The target is the FAD assembly factor SdhE from Gammaproteobacteria.

Target sequence: MSVRSETFRRIQWQCRRGLNEVEVILIPFLEQQFEQLSSEEQQTFEVLLANEDMDLFDWFTRRAVSDEDSVQLLVEKILSCVESKF

Starting nanobody, numbered sequentially along the chain: QVQLQESGGGLVQAGGSLRLSCAASGNIYIIIRSGWYRQAPGKEREFVASIILGVNFKYADSVKGRFTISRDNAKNTVYLQMNSLKPEDTAVYYCAVVAVESEEDYELNSYWGQGTQVTVSS

The predicted pose of the binder on its target:
């Protein structure tokens, strides 16, 4: 158990989305993995969250890839959170 | 609590086909990932196929081109169509699901079915 930072709480707010399918992938990743990310990866997560829900959905369902390599690498890390449950 | 009910296993001749079904029931907000694993006698459980959000598909190399995973979102049911079956496909097949039960806490939970036997005779 740890005290949540102001950065974490701000990002937590940004993970609440209008599209439920995106939200259910983002929030578990935030809770389980975010604080273990490097500072650079945490900044990349903020960049990712600045995109529209439909872009995020397309990335998480692999209908599209991000133009930014660092964002796409993070997308793959987020999806692996779901896969690691087995 | 989510419960998985598997069906469709059985005995089939080599070259034949089977379709496995796995129906999920209980308190389900969203199913994120569905998949199939198998375990032959004396071997470790191995990955067969998975689907994330109904569109992101993965297959083990040993089954590519022969097996197809699909999902009916309305029924919370995942299927495994198995064609061109070989004796080495003989195993207990397990359905596995990652789901969120409640929109209130978004905790990811994993669930396993009881397994269904598939036997492919030569």

All structures and binding effects here are model predictions, and experiments might show something different.

The first design makes the edit A99G in the nanobody's CDR3, where Ala99 has no lasting contact with the target. Predicted binding is about the same, so the starting sequence remains the baseline, the best design so far. Gly99 also stays clear of SdhE, and the missing methyl group apparently matters little.

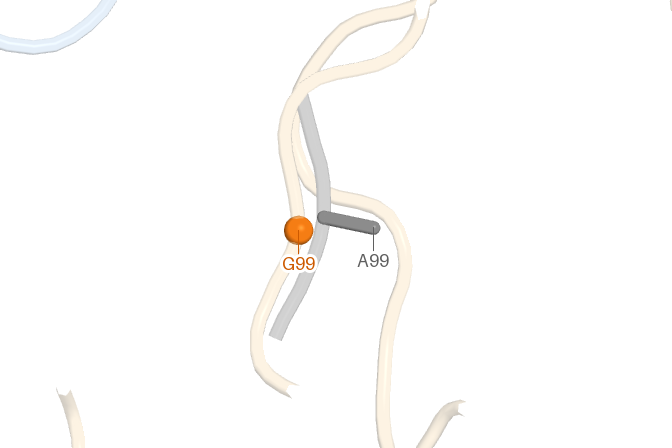
A99G, with no target residue near enough to draw; close-ups show the old side chain in gray, the new one in orange and target residues in blue. In every panel, a dashed line is a polar contact in that particular model; some don't hold up in repeat predictions, and the text doesn't count them.

The next design is N56E/A96I. Asn56, in CDR2, hydrogen-bonds to and rests against the target's Arg62, while Ala96, in CDR3, touches the target's Phe86. The result is expected to be a weaker binder and is dropped. It has no reliably predicted binding geometry, and either larger side chain could be responsible.

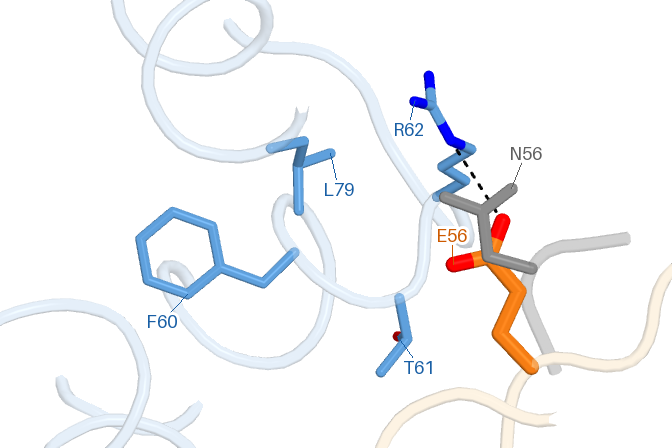
N56E with the target's Phe60, Thr61, Arg62 and Leu79.

L108Q changes a CDR3 leucine that lies against the target's Pro28 and Lys85. Binding is expected to stay about level, and the baseline stands. Gln108 keeps those contacts and hydrogen-bonds to the backbone of the target's Val24, while the binder's Ser110 gains a hydrogen bond to the Lys85 backbone. The new bonds may only repay the cost of taking polar groups out of water.

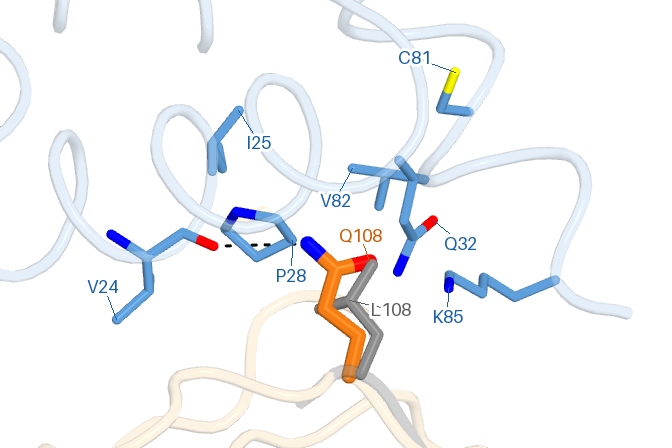
L108Q with the target's Val24, Ile25, Pro28, Gln32, Cys81, Val82 and Lys85.

E103P replaces a CDR3 glutamate that has no consistent contact with SdhE. This design should bind much like the baseline and is not kept. Pro103 does not engage the target either, and the loop seems to tolerate both the lost charge and the stiffer backbone.

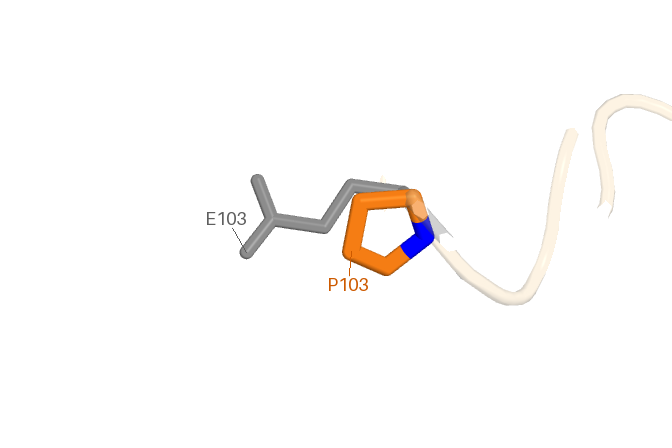
E103P, with no target residue close enough to show.

In V100W, the edited CDR3 valine only grazes the target's Val24. A weaker binder is expected, so Val100 stays. The complex can no longer be modelled with confidence; the indole ring may be too bulky for this spot.

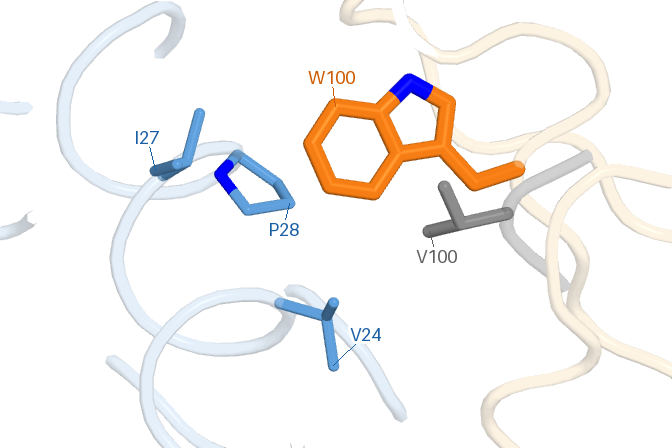
V100W with the target's Val24, Ile27 and Pro28.

N56D/L108Q combines edits at the asparagine that hydrogen-bonds to the target's Arg62 and the leucine that touches its Pro28 and Lys85. This design is expected to be a much stronger binder and becomes the baseline. Gln108 again bonds to the Val24 backbone, but Asp56 holds no stable contact. Elsewhere, the binder's Leu53 and Val55 reach the target's Phe57, its Ile32 trades the target's Val82 for Ile25, and its Ile52 leaves the target's Glu83. Since L108Q alone changed little, the gain probably needs Asp56, alone or with Gln108. A negative charge near Arg62 is plausible chemistry, though the contacts here do not establish that explanation.

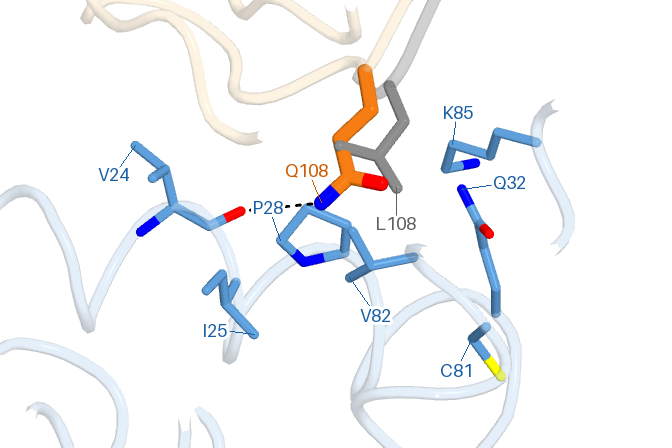
The L108Q edit of this pair, with the target's Val24, Ile25, Pro28, Gln32, Cys81, Val82 and Lys85.

L53D alters a CDR2 leucine nestled among the target's Glu21, Ile25, Phe57 and Thr61. The expectation is a much weaker binder, and the edit is discarded. No dependable pose emerges. Aspartate would put a charge into a largely nonpolar patch, beside the like charge of Glu21, which probably accounts for the loss.

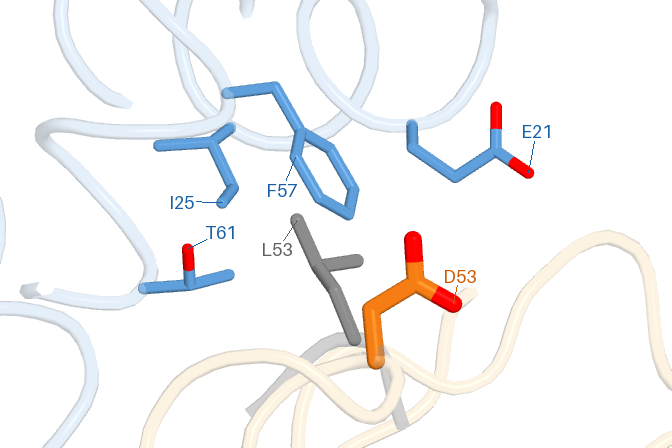
L53D laid onto the earlier design's pose, with the target's Glu21, Ile25, Phe57 and Thr61.

I52M changes the neighboring CDR2 residue, which only brushes the target's Phe60, Thr61 and Leu79. It is expected to give a far weaker binder and is set aside. Met52 makes similarly faint contact, with Phe60, Leu79 and Val82. Other contacts shuffle: the binder's Ile32 loses the target's Ile25, and its Arg33 loses Val82 but bonds to the Glu83 backbone. The branched isoleucine may help hold the loops in shape, although the contacts do not clearly explain so large a drop.

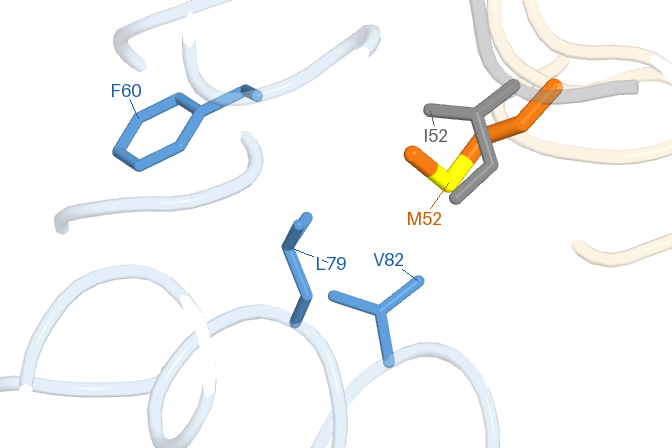
I52M with the target's Phe60, Leu79 and Val82.

V98I adds a carbon to a CDR3 valine that sits against the target's Lys85 and Phe86. No real change in binding is expected, and the baseline is retained. Ile98 keeps those partners and also reaches Val82, so there seems to be room for a slightly larger hydrophobic group, but little reward.

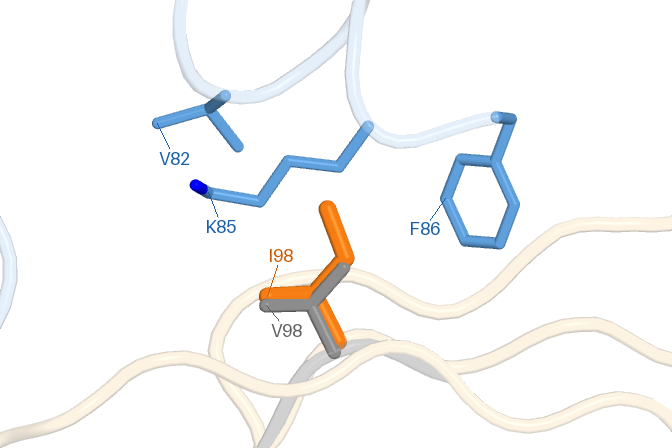
V98I with the target's Val82, Lys85 and Phe86.

Y29D edits a CDR1 tyrosine that hydrogen-bonds to the target's Asn20 and lies against both Asn20 and Val24. The design is expected to be a much weaker binder, so the tyrosine stays. Asp29 still bonds to Asn20 but loses the packing, and the binder's Ile30 shifts from Asn20 to the target's Glu21. The ring's surface evidently supplies something that a hydrogen bond alone cannot, and added negative charge near Glu21 may also hurt.

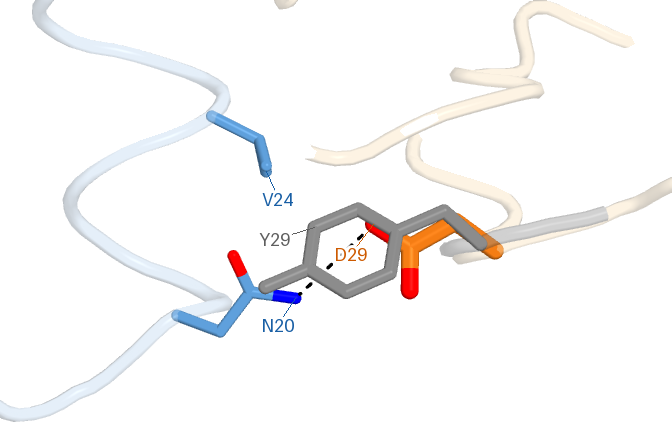
Y29D with the target's Asn20 and Val24.

V98D returns to the valine beside the target's Lys85 and Phe86. A far weaker binder is expected, and the edit is not carried forward. The model finds no convincing arrangement of the complex. Although aspartate could in principle pair with lysine, isoleucine's acceptance here suggests that the position needs nonpolar surface against the Phe86 ring and the lysine's carbon chain.

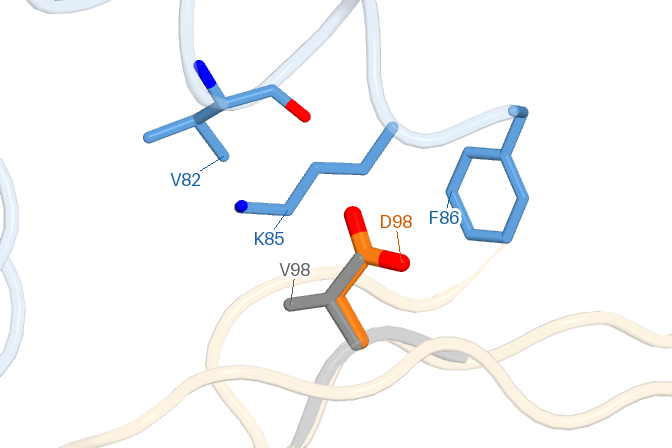
V98D laid onto the earlier design's pose, with the target's Val82, Lys85 and Phe86.

R33I replaces a CDR1 arginine in contact with the target's Val82, Glu83 and Phe86. With this edit the nanobody is expected to be a much stronger binder, and it becomes the new baseline. Ile33 touches the same residues. The binder's Phe47 and Ser50 now close in on Phe86, and its Tyr37 hydrogen-bonds to the Phe86 backbone. Some contacts go: the binder's Leu53 leaves the target's Ile25, and the binder's own Phe57 leaves the target's Arg62 and Leu79. Arginine had formed no salt bridge with Glu83, and a compact, uncharged side chain probably lets Phe86 settle more snugly.

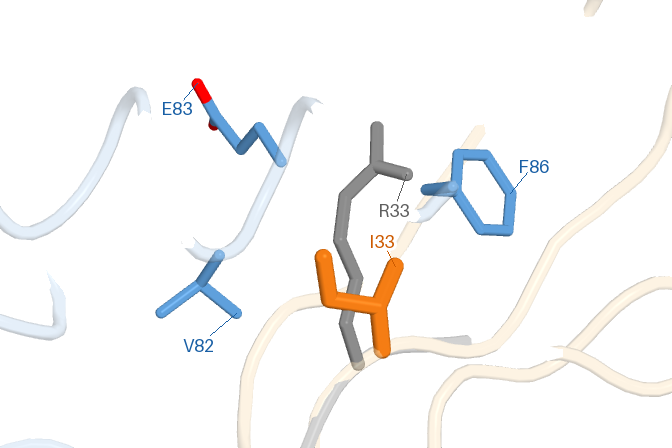
R33I with the target's Val82, Glu83 and Phe86.

A99G is applied to this baseline, in which Ala99 still has no regular partner on the target. Expected binding is essentially unchanged, and alanine stays. Glycine again makes no lasting contact, consistent with a position outside the interface.

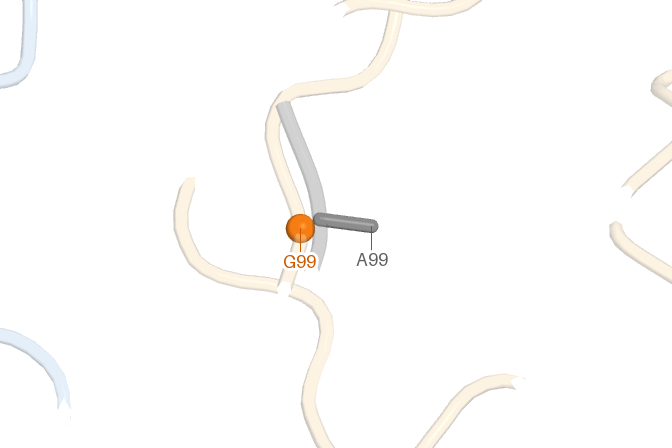
A99G, with no target residue within drawing range.

E103P is also revisited, with Glu103 still free of steady target contacts. The design is expected to be neither a stronger nor a weaker binder, and the baseline holds. Proline likewise stays off the target, so this part of CDR3 appears permissive.

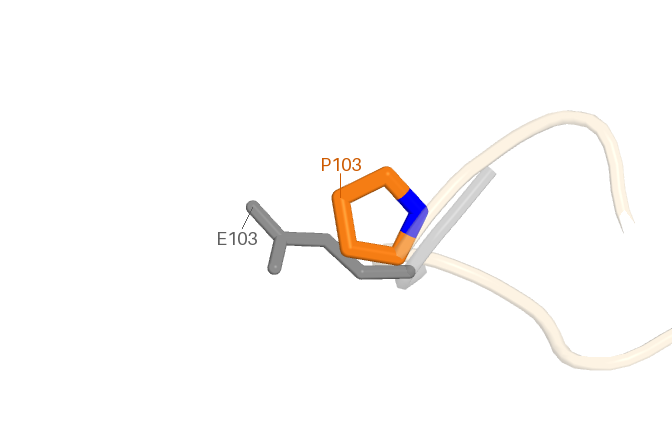
E103P, with no target residue near enough to appear.

S110N changes the CDR3 serine that hydrogen-bonds to the backbone of the target's Lys85. Predicted binding is comparable, and the edit is not adopted. Asn110 preserves the bond and adds some packing against Lys85, suggesting that either small, neutral polar residue can serve.

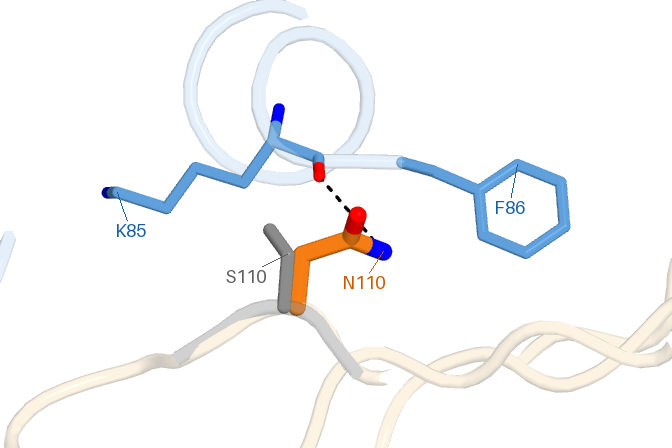
S110N with the target's Lys85 and Phe86.

A96Y/S110D edits both the alanine touching the target's Phe86 and the serine bonded to its Lys85 backbone. Together they are expected to make a much weaker binder, and neither is kept. The predicted pose is too uncertain to read. Tyrosine may crowd Phe86, or aspartate may be unable to replace serine's hydrogen bond; the pair does not separate these possibilities.

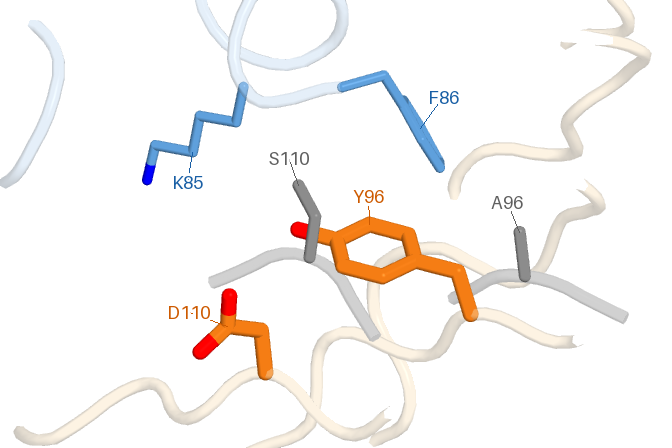
A96Y/S110D with the target's Lys85 and Phe86.

F57T edits the binder's Phe57, a CDR2 residue that by now has no persistent target contact. This design is expected to be a stronger binder and takes over as the baseline. Thr57 has no steady contact either, while the binder's Tyr106, over in CDR3, gains a hydrogen bond to the target's Arg16. The benefit is presumably indirect, and the contacts do not reveal how it arises.

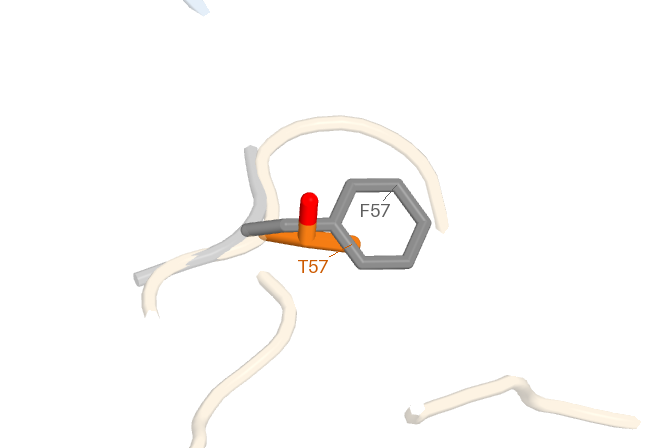
F57T in the binder, with no target residue close enough to draw.

L53I swaps in an isomer of the leucine that touches the target's Glu21, Phe57 and Thr61. The outcome is expected to be a weaker binder, so leucine is retained. Ile53 meets the same residues, leaving the contact pattern unable to explain the difference. Branching closer to the backbone may fit this patch less well.

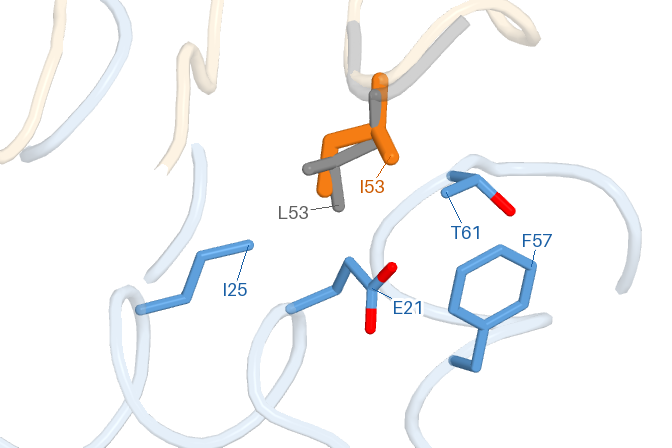
L53I with the target's Glu21, Ile25, Phe57 and Thr61.

The best design overall carries R33I/N56D/F57T/L108Q. It has a confidently modelled interface and is expected to be a much stronger binder than the starting nanobody.

Final sequence: QVQLQESGGGLVQAGGSLRLSCAASGNIYIIIISGWYRQAPGKEREFVASIILGVDTKYADSVKGRFTISRDNAKNTVYLQMNSLKPEDTAVYYCAVVAVESEEDYEQNSYWGQGTQVTVSS

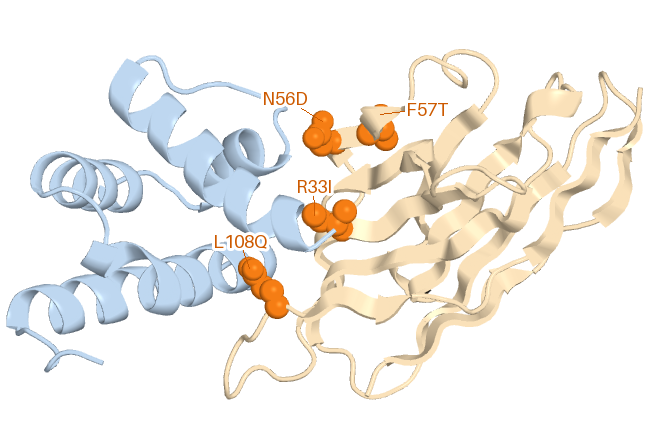
The final complex, with the target in pale blue, the binder in pale orange and the side chains that differ from the start as orange spheres.

The predictions favor a binder that encloses SdhE's Phe86 in a mostly nonpolar cradle. Binder position 33 does far better with isoleucine than arginine, and position 98 accepts valine or isoleucine, with Tyr37, Phe47, Ser50 and Ala96 completing the surround. Keeping position 96 small is prudent, although larger residues were tested only alongside other edits.

Around the target's Val24, the models favor the binder's aromatic Tyr29 and modestly sized Val100, with Ile30, Ile32 and Tyr106 adding packing. The patch formed by the target's Glu21, Phe57 and Thr61 prefers leucine at binder position 53, with isoleucine retained at 52 and threonine rather than phenylalanine at 57.

Polar groups fit where they have partners. In the final model, the binder's Asp56 forms a salt bridge with the target's Arg62, and its Lys58 with the target's Glu83, though each also lies near a like charge. The binder's Gln108 and Ser110 hydrogen-bond to the target's backbone, while positions 99 and 103 seem to offer little. The edits to avoid, by these predictions, are aspartate at the packing positions 29, 53 and 98, tryptophan at 100, and even the conservative-looking swaps to methionine at 52 and isoleucine at 53.